# Designing a minibinder against a bacterial DUF1367 protein

The target was a bacterial protein of the DUF1367 family, or possibly one domain of it. Its binding site centred on a pair of beta strands and the loop joining them, with helices alongside. All structures and outcomes here were computed, and none was measured in an experiment.

Target sequence: MTTPKRTERIPLRVVKGGFQPADQSCVARLRDKGFRTGDLVFVEFKKPRNPGFHRLAHAIGRLCAENIEAFEGMDAHRVLKRLQIEAQIGCDEMAIIVPGVGKCLHLIPRSLSFESMDEADFQETVKGFCRHIAKQYWQGMEPEKVEQMAQAMVGE

Starting binder, 74 residues: MAEERFREEFLFHLRKKYAGEEGLSEEEYERIYEEALERLRELGEIVAVKSDEDGTIKIAFRPDSAVIIRFDER

In silico complex, binder last:
Amino acid sequence: MTTPKRTERIPLRVVKGGFQPADQSCVARLRDKGFRTGDLVFVEFKKPRNPGFHRLAHAIGRLCAENIEAFEGMDAHRVLKRLQIEAQIGCDEMAIIVPGVGKCLHLIPRSLSFESMDEADFQETVKGFCRHIAKQYWQGMEPEKVEQMAQAMVGE
Amino acid sequence: MAEERFREEFLFHLRKKYAGEEGLSEEEYERIYEEALERLRELGEIVAVKSDEDGTIKIAFRPDSAVIIRFDER
Repeated sequence: MTTPKRTERIPLRVVKGGFQPADQSCVARLRDKGFRTGDLVFVEFKKPRNPGFHRLAHAIGRLCAENIEAFEGMDAHRVLKRLQIEAQIGCDEMAIIVPGVGKCLHLIPRSLSFESMDEADFQETVKGFCRHIAKQYWQGMEPEKVEQMAQAMVGE
Repeated sequence: MAEERFREEFLFHLRKKYAGEEGLSEEEYERIYEEALERLRELGEIVAVKSDEDGTIKIAFRPDSAVIIRFDER
């Protein structure tokens, strides 16, 4: 019985109109696989992980669970899902017909892989959470201060 | 307990919605409520209900999802 070989991932850089090898070693690795100009291939893409993004997102969830009565007793993951719904960030939106009312909004939070977000998307998401937290639960606090409080909790 | 909160909030706003007409009988309000509850339970277990000043009812479900009910655009 033989152990299956691990799948090797070759880094690519997004460019206008496509993808290119991230560096010369990636070019050599692609050459070793025998791809030729004009070949049709199927590719799976996966963004590299950034554990710092996950840690900050988790810290936001902990900040809320520890300091806001409405989130008391919730784990950080469930807090983040609730923030997605309340702030309408990262949710699928569907229609539902409710008797007596009509067409209503059904919000389903997507699973967000914070480690795999690019930095711009991550910063926009964090700022959205922090604006919502400040507005809804801590009136008068600047959203930047909420983020600073969460960053202070990273690694605790 | 969340369902009882939903009942209270839904019926309050439903009666308010129909108050500008001849209104409905209490049996009709209850029927509409029961149909709405049945529809919402198809989405999941109701675990929290929040009503805002503008007549918006926000309903949280297990697993994670929510429905936003607005009786009036005002």

In the starting model, the binder's third strand lay along a target strand, with binder A66 and I68 making backbone hydrogen bonds to target L107 and L105. The binder's two helices gathered around target P99, G100 and V101, at the turn between the target's strands. Each variant was made from the running best, initially this design, and compared with it. All substitutions were in the binder.

Variant 1. With A19S+G20E, the binder was predicted to bind the target about as before. These positions, at the end of the first helix and in the following loop, had no lasting contact with the target before or after. That probably explained why the added polarity mattered so little, and the starting design stayed.

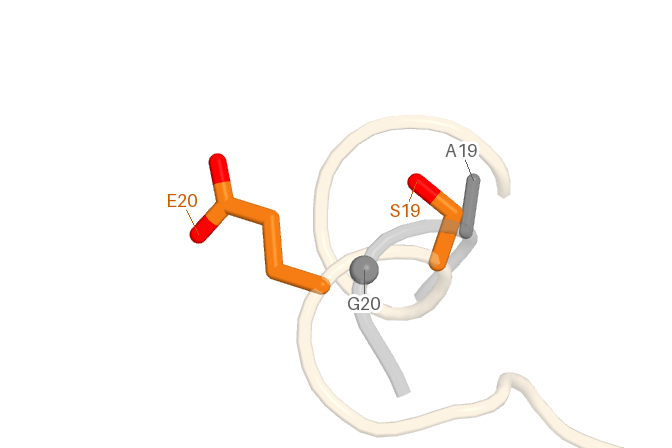
Binder A19S+G20E, with no target residue near enough to draw; close-ups show old side chains in gray, new ones in orange and target residues in blue. Only one of the repeated predictions is pictured each time, with dashes for its possible hydrogen bonds; the text follows the consensus of the predictions, so the two can differ.

Variant 2. D64Q+S65A+I68L made the predicted complex far less stable. Binder D64 had rested against target K81 and P109, binder S65 had hydrogen-bonded to target H106, and binder I68 had packed against target L105 and L107. The variant could not be placed reliably on the target. It gave up a charge, a hydroxyl and a strand-favoring branched side chain at once, so no single cause stood out.

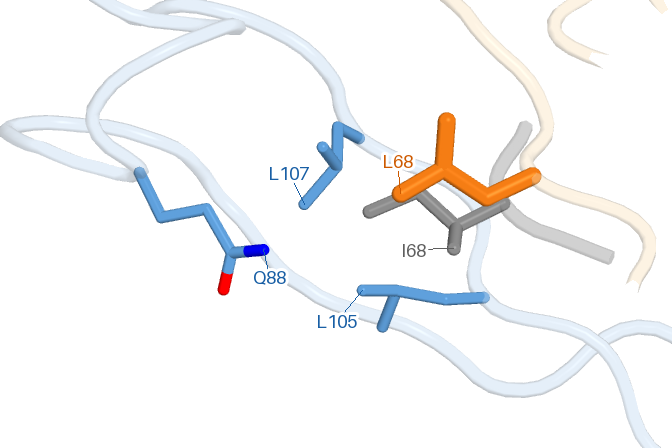
Binder I68L beside target Q88, L105 and L107.

Variant 3. A66N+F71V came out far behind the running best in the prediction. Binder A66 had tucked its methyl group against target I85, while binder F71, just past the third strand, had covered target V101. No dependable binding arrangement remained. Asparagine may have been too large or polar for the first spot, or valine too short for the second.

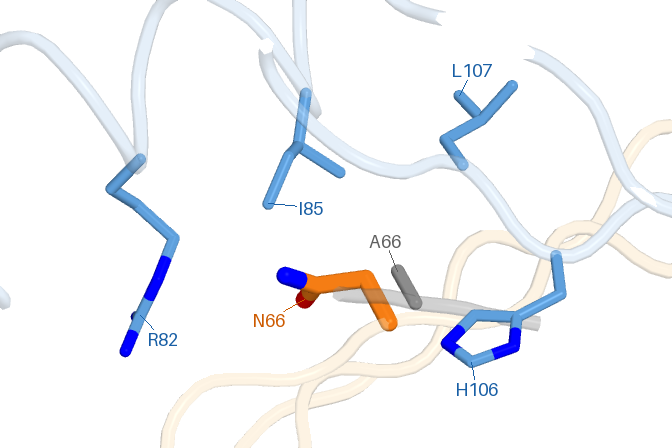
Binder A66N among target R82, I85, H106 and L107.

Variant 4. Carrying K50L+V67Y, the binder was expected to bind far less readily. Binder K50, on the first strand, had only grazed target Q136, whereas binder V67 had sat against target I96 and H106 in the middle of the strand pairing. The new binding position was uncertain. Crowding by the much larger tyrosine was a plausible cause, though it was not tried alone.

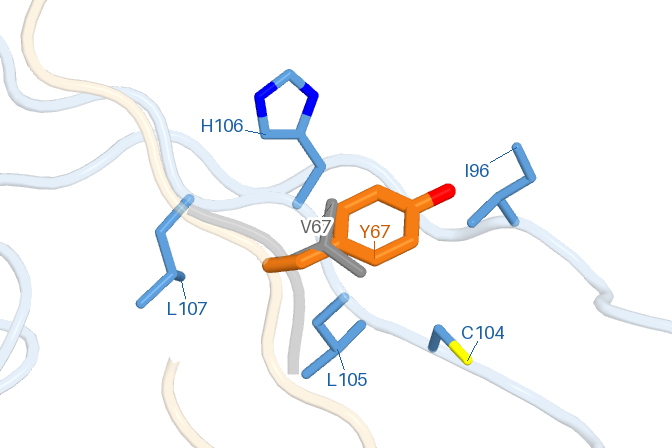
Binder V67Y facing target I96 and C104 through L107.

Variant 5. Once the binder acquired K17L+I68S, the modelled complex was less stable. Leucine could not make the hydrogen bond from binder K17 to the backbone of target G100, though binder Y18 supplied one. Binder S68 kept its backbone bond but lost the packing against target L105 and L107. The binder's helices also shed contacts with target I96, P99 and G100, suggesting a looser fit in both regions.

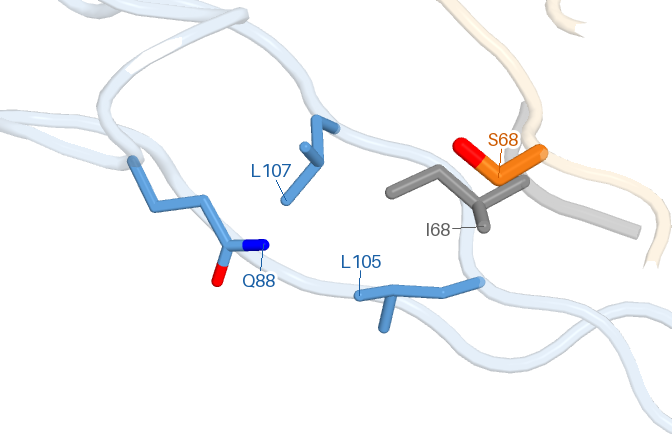
Binder I68S beside target Q88, L105 and L107.

Variant 6. The prediction put E35A+S65R+I69V behind the running best. Binder A35 still touched target P99, and binder V69 still met target V101 and C104. Binder R65 leaned on target H106 but lacked serine's hydrogen bond to it and its contact with target I108. A long, charged side chain may have fitted poorly here, although the two shortened ones could also have contributed.

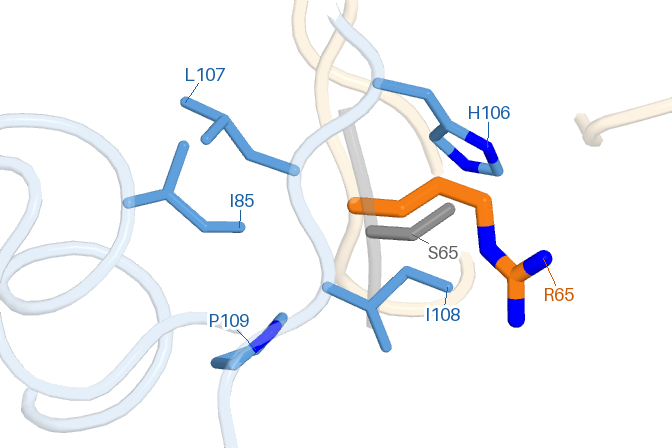
Binder S65R near target I85 and H106 through P109.

Variant 7. With I32V+S65D, the binder was predicted to engage the target far less readily. Binder I32, in the second helix, had only brushed target P99 and G100, while binder S65 had nestled against target H106 and I108. No trustworthy placement emerged. Aspartate was the likelier culprit, since its charge is costly to bury and it generally suits strands poorly.

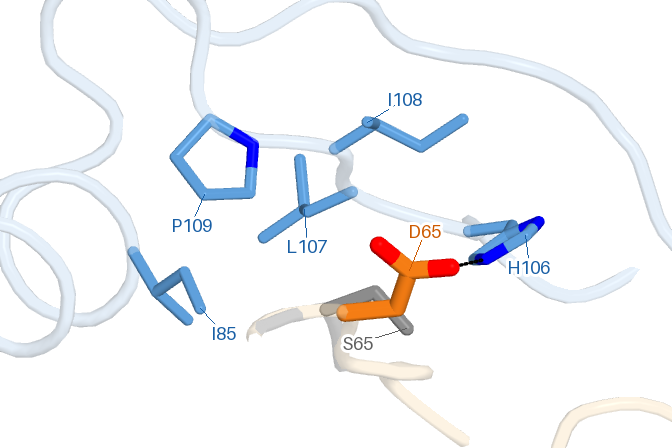
Binder S65D near target I85 and H106 through P109.

Variant 8. V47T+I69M made the computed complex more stable and became the running best. Binder position 47 had no lasting target contact either way. Binder M69 kept isoleucine's contacts with target V101 and C104 and also reached V98, so the longer, flexible side chain probably filled this hydrophobic patch better. The gain came even though binder A36, L43 and D64 lost contact with target P99, I96 and P109, respectively.

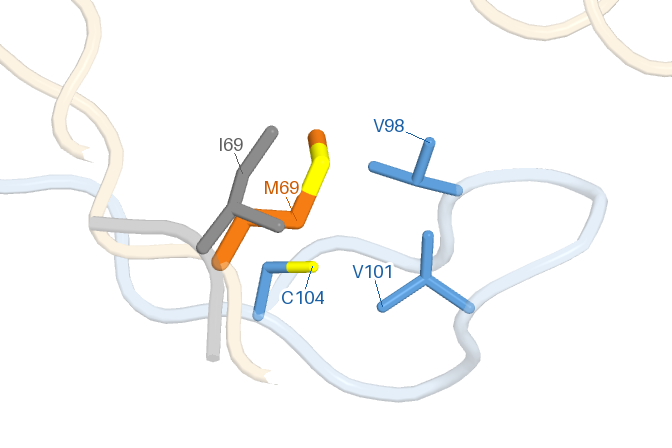
Binder I69M against target V98, V101 and C104.

Variant 9. R31E+R39E fell behind the running best in predicted binding. Both reversed a charge on the second helix. Binder position 31 stayed clear of the target, and binder E39 touched target P99 as arginine had. Binder V67 lost target I96, while other contacts appeared, including a salt bridge from binder D64 to target K81. These mixed shifts did not clearly explain the decline.

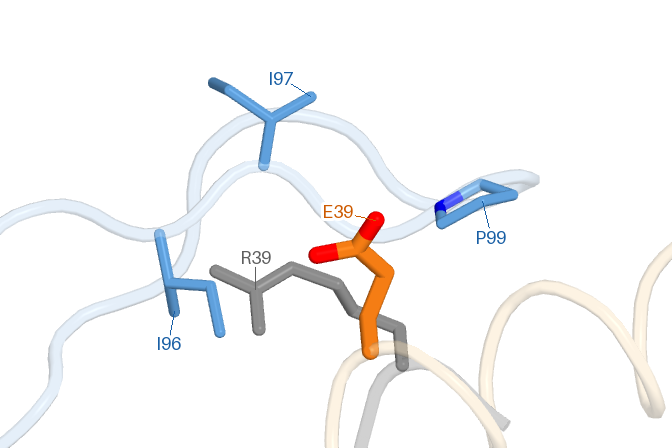
Binder R39E near target I96, I97 and P99.

Variant 10. Given E21K+A66G, the binder was expected to bind much as before, and neither substitution was kept. Binder position 21 lay in a loop outside the interface, and G66 preserved the backbone bond to target L107. Binder A48, K50 and K58 gained contacts with target R82, Y137 and E86. Possibly offsetting that, binder S65 lost its hydrogen bond, and both it and I68 lost some packing.

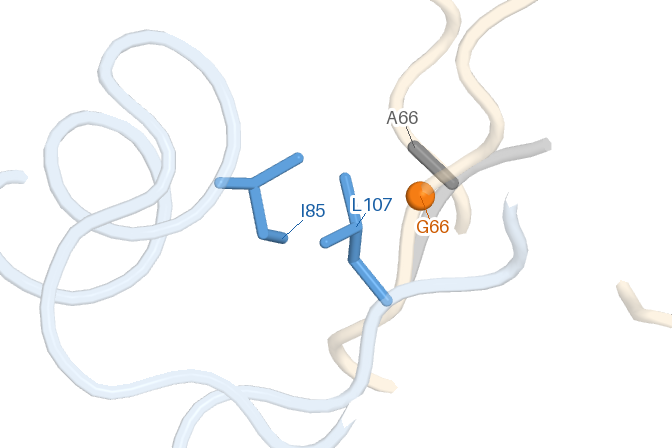
Binder A66G beside target I85 and L107.

Variant 11. I68K+R70K left the modelled complex about as stable as before, so the running best stood. Binder K68 retained the backbone bond and the packing against target L105 and L107, and added a hydrogen bond to target Q88. Lysine's hydrocarbon stem apparently stood in for isoleucine while its charged tip found a polar partner. Binder position 70 only skimmed target V101 in either form.

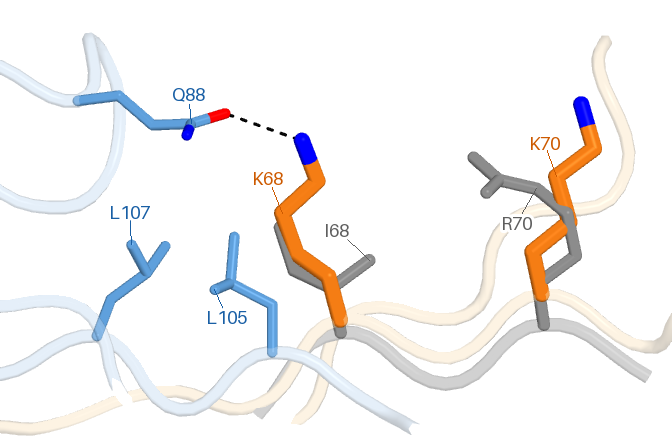
Binder I68K+R70K with target Q88, L105 and L107.

Variant 12. F12R+A66G came out about level with the running best in the prediction and was set aside. Binder position 12 made no lasting target contact. With G66 again holding its backbone bond, binder K50, K58 and I68 reached target Y137, E86 and Q88, while binder S65 lost its bond to target H106 and its contact with I108. The repeated trade suggested that glycine let the binder settle toward the target's helices.

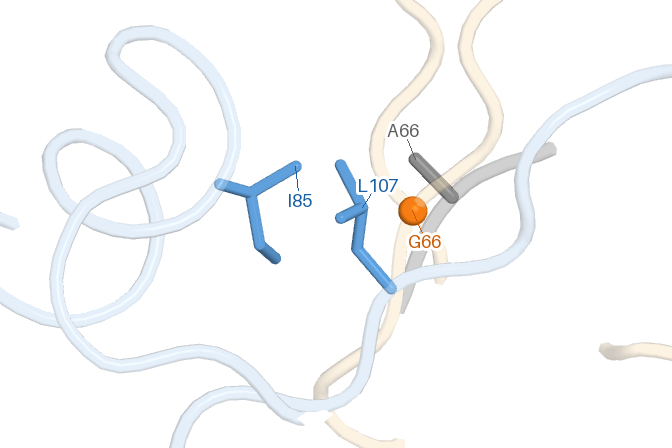
Binder A66G with target I85 and L107.

Variant 13. With R39E+G55E+A66G, the binder was predicted to bind far less readily. Binder R39 had touched target P99, A66 had paired with target L107, and binder G55 had sat in a loop without a steady partner. The variant had no reliable placement. R39E had now appeared in two setbacks, but replacing a loop glycine can also strain a fold, so the cause stayed open.

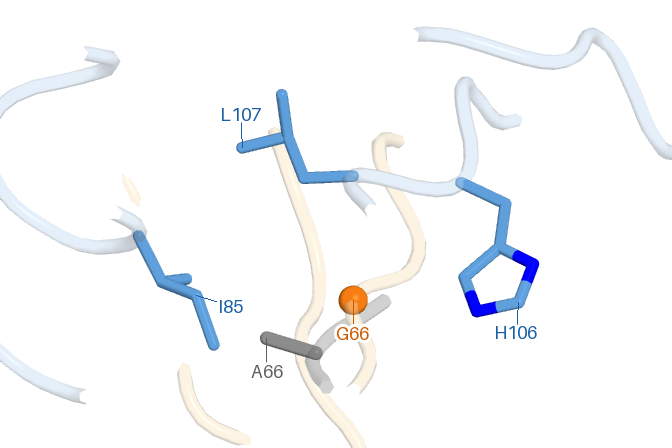
Binder A66G near target I85, H106 and L107.

Variant 14. K58L+A66G gave a more stable predicted complex and was carried forward. Binder K58, on the second strand, had lacked a steady partner, whereas leucine packed against target I85 and E86. Binder G66 kept its backbone bond, K50 hydrogen-bonded to target Q136, and binder A60 met target R82, though binder S65 left target I108. Since earlier A66G variants had brought no gain, the nonpolar leucine probably helped, perhaps in concert with glycine.

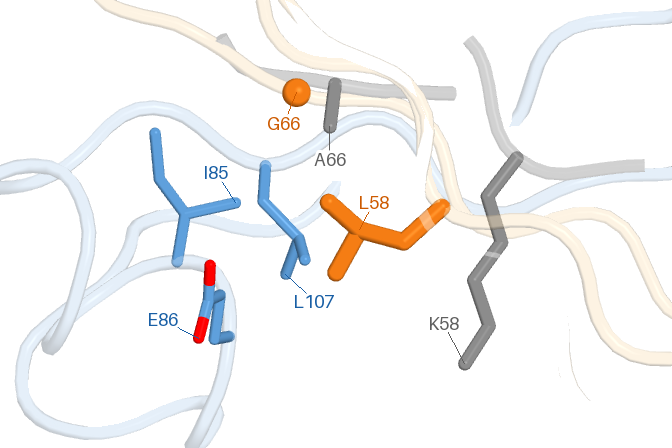
Binder K58L+A66G with target I85, E86 and L107.

Variant 15. K17R+E35K+L43V was computed to be roughly level with the running best and was not adopted. Binder R17 hydrogen-bonded to the backbone of target V101 as well as G100, and binder K35 still touched target P99. The shorter binder V43 kept target H106 but lost I96, and binder K50 let go of target Q136. Gains and losses may have cancelled.

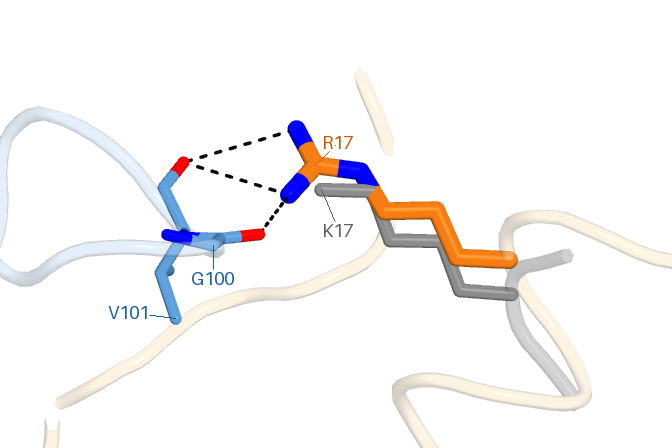
Binder K17R beside target G100 and V101.

Variant 16. Bearing E9A+R31E+R62F, the binder was predicted to bind more readily, and it became the running best. None of the new side chains steadily touched the target. Binder R62 had, however, sat near target R78, so relief of charge repulsion was a plausible explanation, though no variant isolated it. Binder A36 regained target P99, and binder K50 and I59 met target E86, while binder L58 lost its contacts.

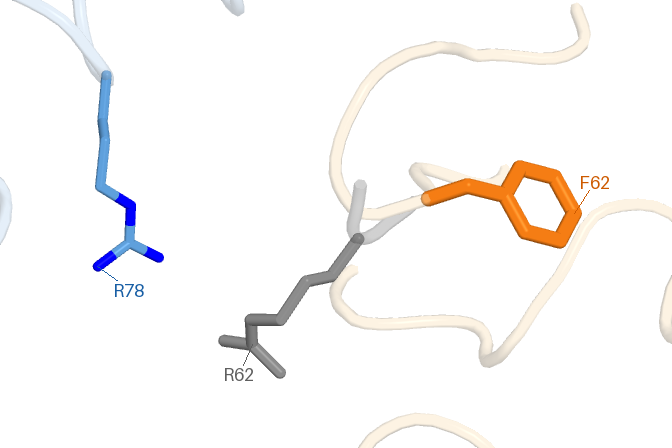
Binder R62F near target R78.

Variant 17. With E53I+F61R, the modelled complex was far less stable. Binder E53 had hydrogen-bonded from a loop to target Q139, and the ring of binder F61 had lain across target R82, I85 and E86. The variant could not be positioned with confidence. Isoleucine had no side-chain hydrogen bond to offer, and arginine probably brought unwelcome positive charge toward target R82.

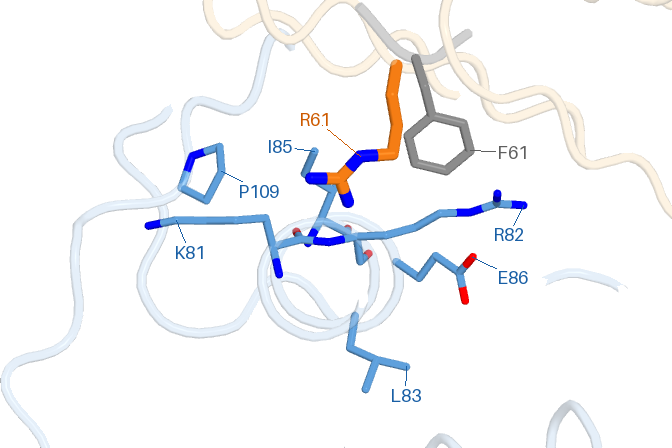
Binder F61R, laid onto the earlier design's pose, among target K81, R82, L83, I85, E86 and P109.

Variant 18. The prediction placed F10I+E35M+R70N far behind the running best. Binder F10 had packed against target V101, binder E35 had touched target P99, and binder R70 had grazed target V101. None of their replacements held a contact, and binder L14, K17 and A36 also lost contacts with the target loop. Isoleucine may have lacked the reach of the aromatic ring, but the other substitutions could have shared the blame.

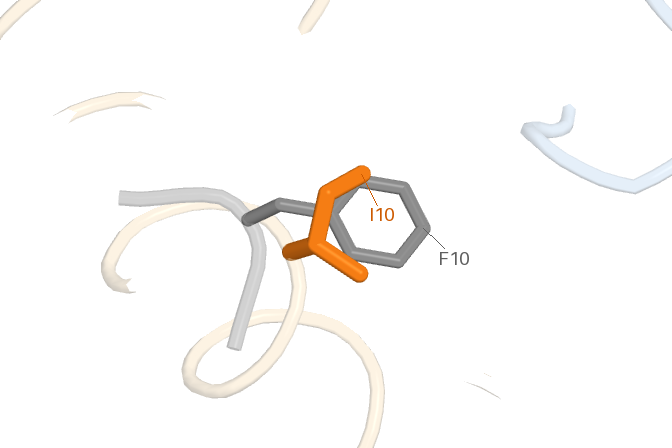
Binder F10I, with the old binder laid onto the new pose and no target residue near enough to draw.

Variant 19. With A36Y+I68Q, the binder was expected to bind far less readily. Binder A36 had fitted against target P99, and binder I68 had packed against target Q88 and L107 while bonding to the backbone of L105. No convincing binding arrangement was found. Because position 68 had accepted lysine, crowding by tyrosine seemed the likelier problem, though glutamine was not ruled out.

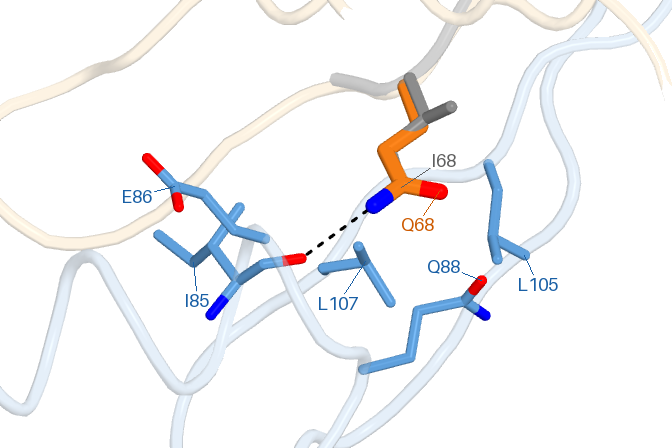
Binder I68Q among target I85, E86, Q88, L105 and L107.

The overall best design was variant 16, which carried E9A+R31E+V47T+K58L+R62F+A66G+I69M relative to the start. Its predicted binding was far better than the starting design's, and its interface was modelled with confidence.

Final binder: MAEERFREAFLFHLRKKYAGEEGLSEEEYEEIYEEALERLRELGEITAVKSDEDGTILIAFFPDSGVIMRFDER

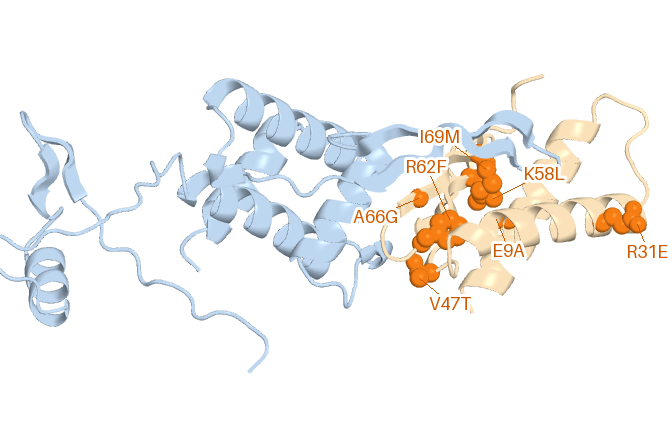
The whole final complex, with the target in pale blue, the binder in pale orange and side chains that differ from the start as orange spheres.

The predictions favored a binder strand paired with target L105 and L107 through the backbones of binder positions 68 and 66. Along that strand, they favored a small serine at 65, glycine or alanine at 66, a compact valine at 67, and the hydrocarbon bulk of isoleucine or lysine at 68. At 69, methionine spanned target V98, V101 and C104.

On one flank, the favored designs enclosed the target's turn with nonpolar binder F10, L14 and F71, a small A36, and lysine or arginine at 17 to donate hydrogen bonds. On the other, aromatic binder F61 lay against a target helix, while binder K50 and E53 supplied hydrogen bonds to target Q136 and Q139. The best design also left binder position 62 uncharged near target R78.

The predictions disfavored variants with tyrosine at binder position 36 or 67, charge at 61 or 65, glutamate at 39, asparagine at 66, serine or glutamine at 68, or smaller replacements for F10 and F71. Each came with other substitutions, so these cautions remained inferences.